Client: Which surface of the cation tolerance protein CutA, from Candidatus Roizmanbacteria, does this antibody Fv cover?

The target is: MILIYITCQSVEQAKQIGRHLLEKRLCACVNIFDHMMPMYWWPPKEGKISEDSEVVLLIKTLEEKFDEIERQVKKLHTDSTPCIFSIKVDRVSKQYYEWIKGEIV

The starting design is: VH: EVKLVESGGGLVQPGGSLKLSCATSGFRFDYYAMYWVRQNSEKRLEWVAFIDAIGRETFYADIVKGRFTISRDNAKNTLYLQMSRLKSEDTAMYYCTRSNKRPTTELSPNVQFADWGQGTLVTVSA VL: DIQMTQTTSSLSASLGDRVTISCRASQDIDGDLNWYQQKPDGTVKLLIFYASHLHSGVPSRFSGSGSGTDYSLTISNLEQEDIATYFCQQSYTASPTFGGGTKLEIL

Here is the predicted structure of the unmutated complex.
Amino acid sequence: MILIYITCQSVEQAKQIGRHLLEKRLCACVNIFDHMMPMYWWPPKEGKISEDSEVVLLIKTLEEKFDEIERQVKKLHTDSTPCIFSIKVDRVSKQYYEWIKGEIV
Amino acid sequence: EVKLVESGGGLVQPGGSLKLSCATSGFRFDYYAMYWVRQNSEKRLEWVAFIDAIGRETFYADIVKGRFTISRDNAKNTLYLQMSRLKSEDTAMYYCTRSNKRPTTELSPNVQFADWGQGTLVTVSA
Amino acid sequence: DIQMTQTTSSLSASLGDRVTISCRASQDIDGDLNWYQQKPDGTVKLLIFYASHLHSGVPSRFSGSGSGTDYSLTISNLEQEDIATYFCQQSYTASPTFGGGTKLEIL
């Protein structure tokens, strides 16, 4: 099992991406966390720290789904180079993991 | 509210020059690549030029390459199109557009023209 | 370049109708297809991106579908404000191209 971490510019976008992936049976559950404030270097190599207001989209899925999820998210996402990475889940409760597997094709 | 306002269109003779401007507001201008798209008298839309968010990379449709120069002033939130050696086929409504995507370094696929100005008319006739 | 074809140049329909506008690409574009509305006053808005996804603020009576080379825009329950010309555009390559447009008129 993995969590895929994605940042979005809005709750509306996070919902759109989340709904798309659920309808495709690429994941069993998504969590959307509003009010994230990233701090980052922008523009490139100018020594300026920018900050914004963004949204975290967490996707609960199986390891083998990462590549297809990344491919589809890149088509929907409003960033040219979106923040997408996975976190491997060390342990998960048995009943929860069986439910996740049962909802994913 | 995202606003894009084009200006600088007009009547010009073949071989002439014009400089179009697009004043922008309501968004962080230096985060977005910008485009020019034109619509001719037959109502056909065609992409003209691209500039990345920081003004480093530019690309042009083949039909305008070498004649048109896209530029931007991020301090003034303004996009420009310098047109030279104008031909009758350059007659069109010129739209300033903003991508829905934040670019990193270059022209990329998956371009969506999310925001459009009202356009400025360029007429090239003898 | 990828050629985008909208074979129907104009359509007439009645208020409340369901209309479908077609777009064909000269090659497989893997769903990288956007739809735009241009009102009679020249105002252009993005409606649909990636074949089927509504742009922010677009009414749900608009929908998009298709895959490969064949795509369509559907307008359900047609309203007076839907009088416009509709353009498809491929975003499969970095050199985007547009269809010729389909003008929708209300009877």

Consultant: VL covers a helical face including target Q16, H20, K75 and L76. VH reaches strands and loops bearing aromatic Y40 and W42 and acidic E54 and D79. Binder residues carry VH or VL, numbered sequentially along each chain; the rest are the target's. All structures and outcomes here are computed predictions, not measurements.

Client: With the start as our reference, does VH R102K enhance binding?

Consultant: No, it reduces predicted binding. This CDR-H3 arginine forms salt bridges with target E54 and D79, while its backbone pairs with T78 and S80. The lysine design has no reliable pose. Charge alone seems insufficient, perhaps because lysine lacks arginine's broad hydrogen-bonding group.

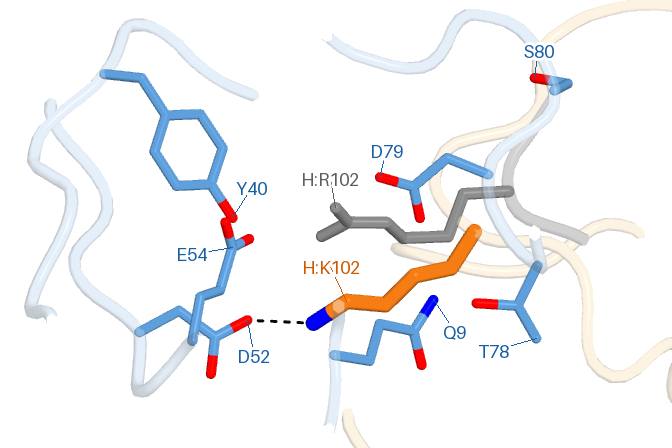
VH R102K, old side chain gray and new orange, with target residues including E54 and D79 in blue. Throughout, dashed lines are the polar contacts of just the one model drawn; the discussion ignores those that don't recur across predictions.

Client: Is VH Y32S better, worse or the same as the reference?

Consultant: Worse, as modelled. This CDR-H1 tyrosine only grazes target Q9, and the serine design cannot be placed with confidence, so the contacts leave the loss unexplained.

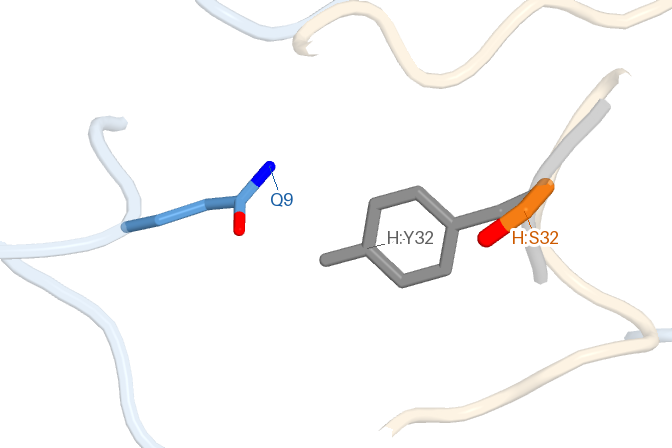
VH Y32S beside target Q9.

Client: Should VH Y31A be avoided?

Consultant: Yes, predicted binding drops. This CDR-H1 tyrosine hydrogen-bonds to target Y40 and S50 and rests against W42. The new pose is uncertain, but alanine has neither ring nor hydroxyl, which probably explains the cost.

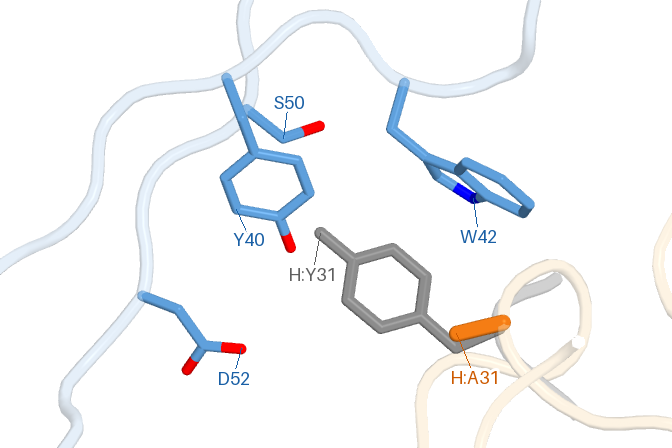
VH Y31A with target Y40, W42 and S50.

Client: Is the binder improved by VH Y32I?

Consultant: It appears not; computed binding worsens, and no dependable pose emerges. The tyrosine's faint contact with target Q9 explains little, though a branched hydrophobic side chain seems no substitute for its ring.

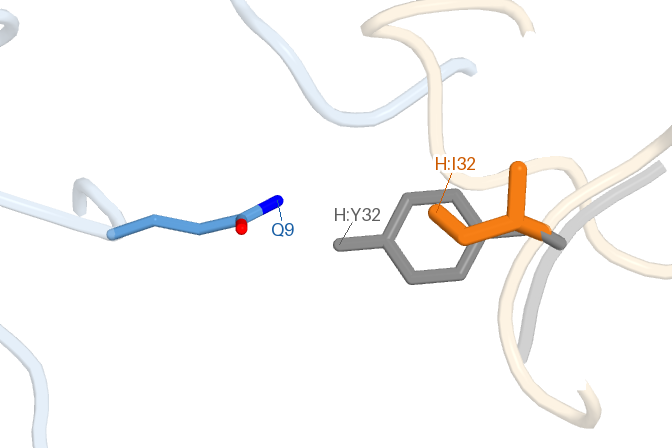
VH Y32I near target Q9.

Client: Does VH R102P enhance binding?

Consultant: No, it is predicted to reduce binding, with the pose unresolved. Proline cannot form salt bridges with target E54 and D79, and its lack of an amide hydrogen may also disturb the backbone pairing with T78 and S80.

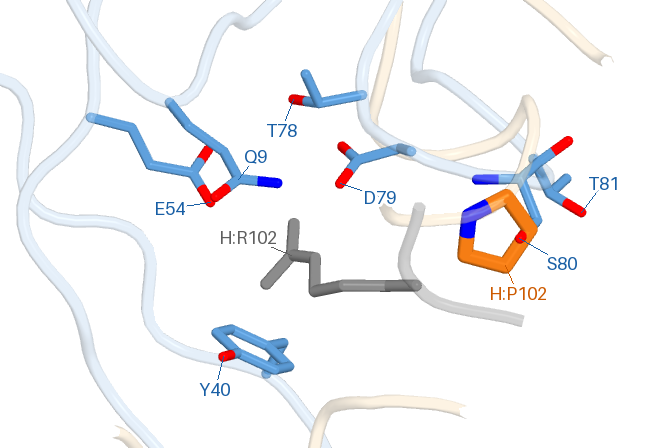
VH R102P laid onto the reference pose, with target E54, T78, D79 and S80.

Client: How does VL D30W compare with the reference?

Consultant: It is predicted to be worse. This CDR-L1 aspartate makes salt bridges with target R71 and K75. Where tryptophan would sit is unclear, but a bulky, neutral ring presumably suits that positive patch less well.

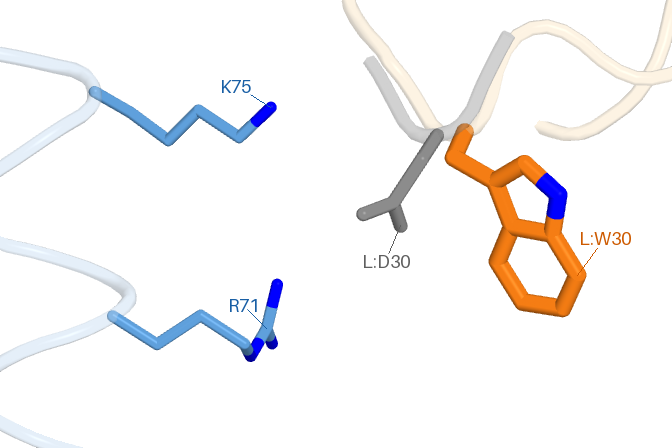
VL D30W with target R71 and K75.

Client: Should VH P103V be avoided?

Consultant: No, it boosts predicted binding and becomes the reference. Both residues at this CDR-H3 position only brush target W42 and S80, but VH I54 in CDR-H2 now packs against W42. Removing proline's constraint may let the loops settle differently.

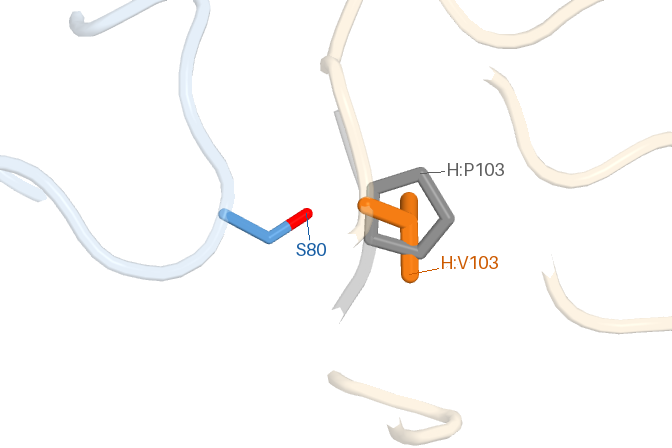
VH P103V beside target S80.

Client: Is this new reference improved by VH T104I?

Consultant: It appears not; predicted binding holds level. The CDR-H3 threonine has no consistent target contact, whereas isoleucine leans on S80. That small polar residue may offer little hydrophobic surface to bury. Threonine stays.

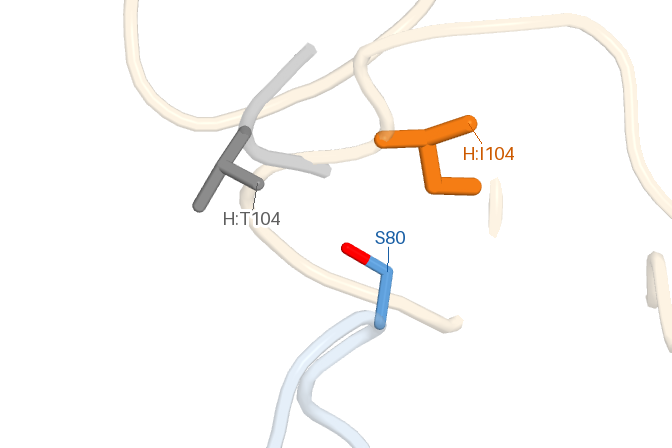
VH T104I near target S80, with the old binder laid onto the new pose.

Client: Does VH N100Y enhance binding?

Consultant: No, modelled binding is essentially unaltered. The CDR-H3 asparagine skims target T78; tyrosine packs against it and hydrogen-bonds to Q13. The added contacts bring no evident benefit, so the edit is dropped.

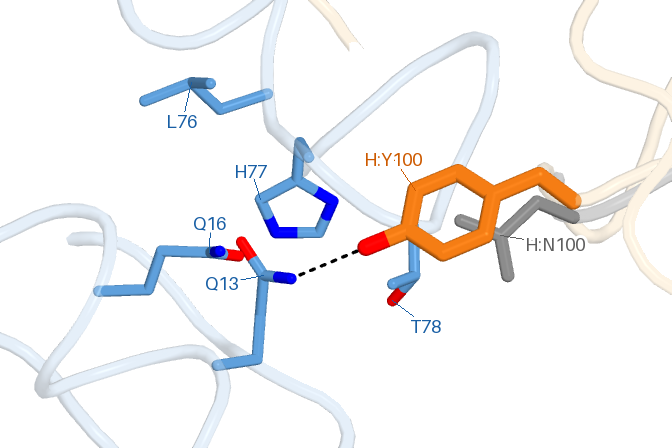
VH N100Y with target Q13 and T78.

Client: Is VL Y50W better, worse or the same?

Consultant: About the same, by prediction, so tyrosine stays. In CDR-L2, it hydrogen-bonds to target Q72 and lies against K75 and L76. Tryptophan keeps that packing and extends it to H20 and Q72, without the hydrogen bond. Meanwhile VL D30 loses its K75 salt bridge and VL H53 its H20 packing, so gains and losses may cancel.

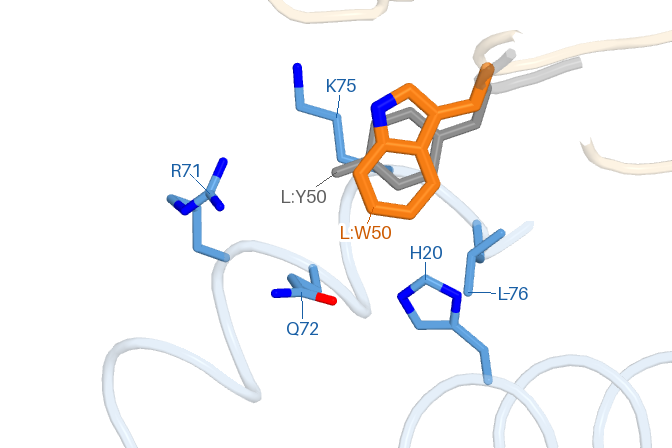
VL Y50W among target H20, Q72, K75 and L76.

Client: Should VL L54V be avoided?

Consultant: Not necessarily; it is predicted to be neutral, though it isn't kept. The CDR-L2 leucine's backbone hydrogen-bonds to target Q16, which valine scarcely reaches, and VL D32 also stops packing against K75. Both losses seem tolerable here.

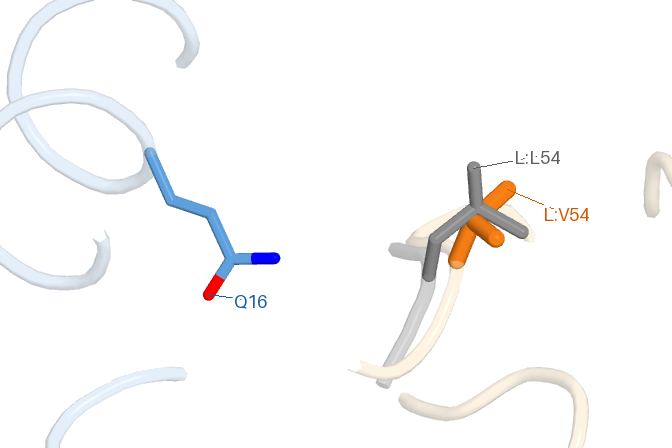
VL L54V beside target Q16.

Client: Is the binder improved by VH Y32T?

Consultant: It appears not; predicted binding worsens. Tyrosine's marginal touch on target Q9 gives way to no lasting contact. Since serine, isoleucine and threonine all fare worse, the ring may support the binder's own loop structure.

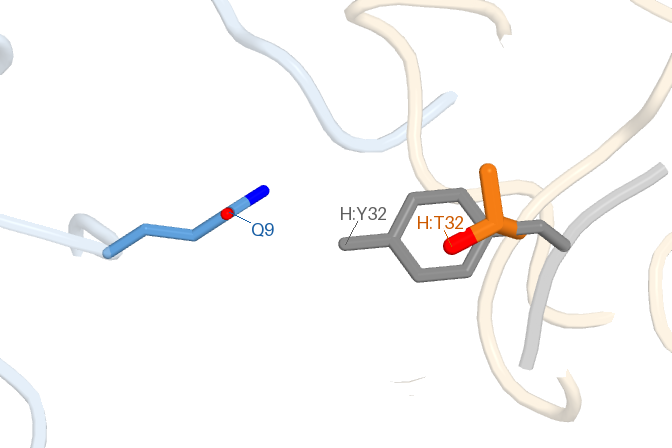
VH Y32T with target Q9.

Client: Does VH D30I enhance binding?

Consultant: No, computed binding hardly moves, and aspartate stays. This CDR-H1 residue lightly touches target W42 and P43. Isoleucine packs against P43 and makes a backbone hydrogen bond to W42, but such a bond needs no particular side chain.

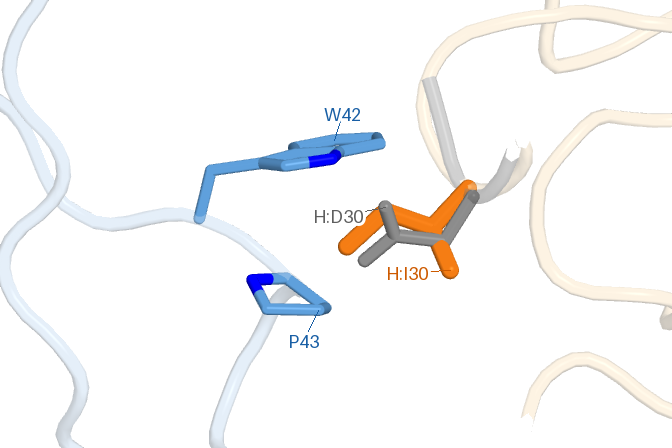
VH D30I with target W42 and P43.

Client: Is VH N110T better, worse or the same as the reference?

Consultant: Worse, in the predictions. The CDR-H3 asparagine just reaches target K74 and K75, while threonine holds no stable contact. VL D32 also loses its K75 packing and VL H53 its H20 hydrogen bond, suggesting an effect on how VL sits.

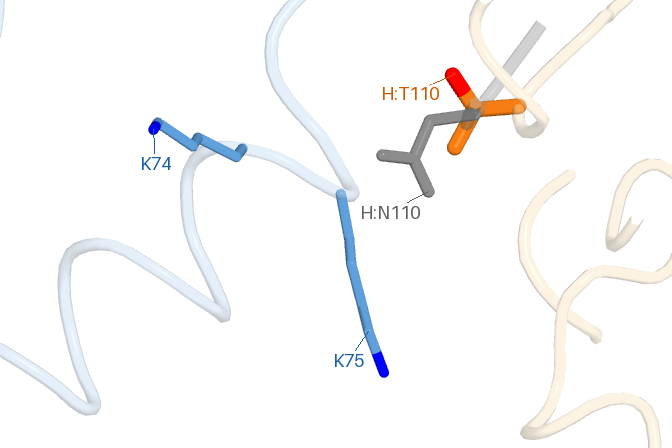
VH N110T near target K74 and K75.

Client: Should VH N110L be avoided?

Consultant: No, it boosts modelled binding and joins VH P103V in the reference. Leucine packs against target K75, which asparagine only grazed. Lysine has a long hydrocarbon stem, and leucine plausibly reaches it where the shorter threonine cannot.

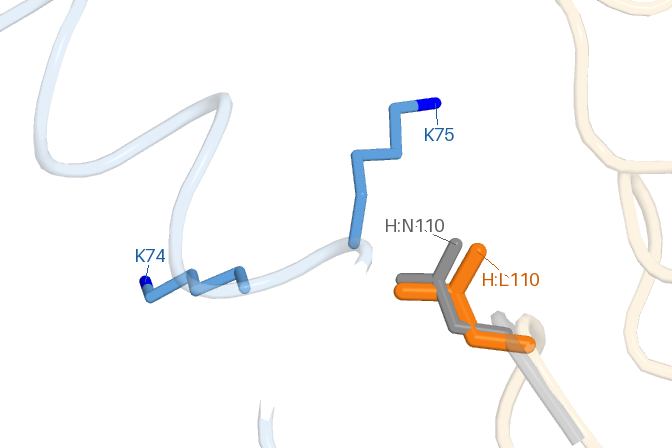
VH N110L near target K74 and K75.

Client: Is the binder improved by VH R102N?

Consultant: It appears not; predicted binding becomes far worse. In this reference, arginine forms salt bridges with target D52, E54 and D79 and packs against Q9 and D79. Asparagine retains the backbone bonds to T78 and S80, and packs against and hydrogen-bonds to D79, but loses the salt bridges and Q9 contact. VH I54 also loses its packing on W42 and P44.

VL D30 gains a backbone hydrogen bond to K75 and VL H53 gains packing on Q16, without making up the difference. The acidic cluster apparently needs arginine's charge, reach and shape together.

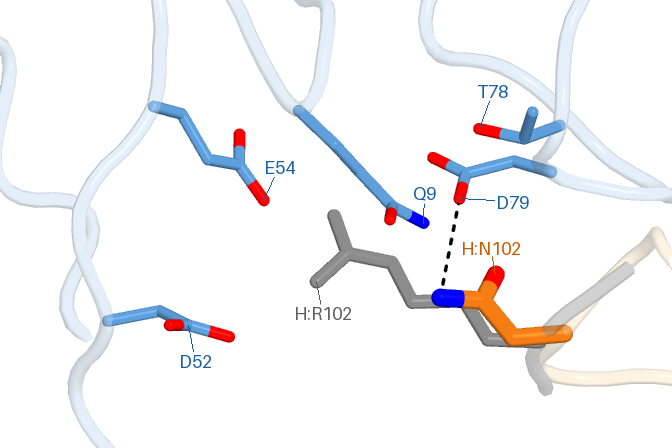
VH R102N with target Q9, D52, E54, T78 and D79.

Client: Does VH V103F enhance binding?

Consultant: Yes, it greatly enhances predicted binding and is kept. Valine rests on target W42, with a backbone hydrogen bond to S80. Phenylalanine gives up that bond but packs against Y40, W42 and D79. Its broad ring probably covers the aromatic patch more fully.

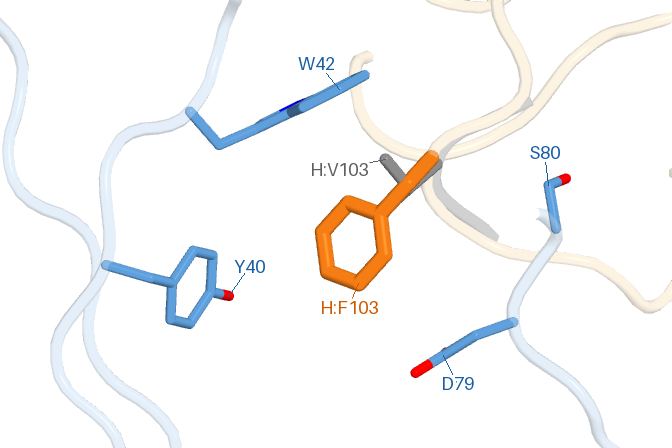
VH V103F with target Y40, W42, D79 and S80.

Client: Which design is best overall?

Consultant: The one carrying VH P103F/N110L relative to the start. It is predicted to bind far better, with a confidently modelled interface.

Its sequence is: VH: EVKLVESGGGLVQPGGSLKLSCATSGFRFDYYAMYWVRQNSEKRLEWVAFIDAIGRETFYADIVKGRFTISRDNAKNTLYLQMSRLKSEDTAMYYCTRSNKRFTTELSPLVQFADWGQGTLVTVSA VL: DIQMTQTTSSLSASLGDRVTISCRASQDIDGDLNWYQQKPDGTVKLLIFYASHLHSGVPSRFSGSGSGTDYSLTISNLEQEDIATYFCQQSYTASPTFGGGTKLEIL

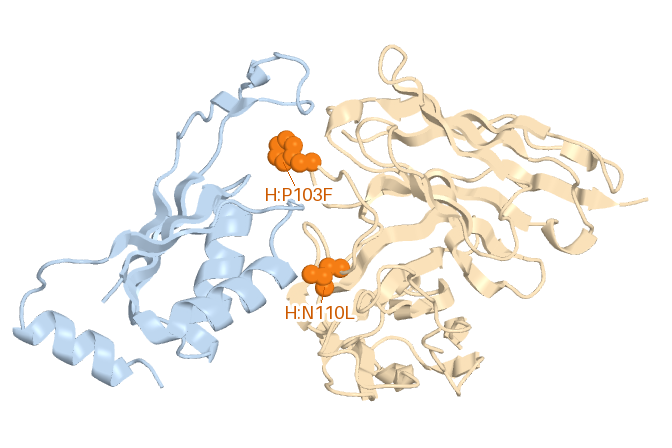
The final complex, target pale blue and binder pale orange, with VH F103 and VH L110 as orange spheres.

Client: What does this target want from a binder?

Consultant: The predictions favor arginine at VH 102, facing target D52, E54 and D79, with its backbone paired to T78 and S80. They favor aromatic rings, VH Y31 and VH F103, against Y40 and W42, with hydrophobic VH I54 alongside. Around target K75, they favor both packing and opposite charge: VH L110 and VL Y50 lie against it, while VL D30 and VL D32 supply salt bridges. VL F49 and VL H53 cover neighboring L76.

They argue against lysine, proline or asparagine at VH 102, alanine at VH 31, tryptophan at VL 30, threonine at VH 110, and removing the ring at VH 32. Extra contacts at VH 30, VH 100 or VH 104 bring no clear predicted gain; added hydrophobic packing seems to pay most at the target's aromatic patch and at K75.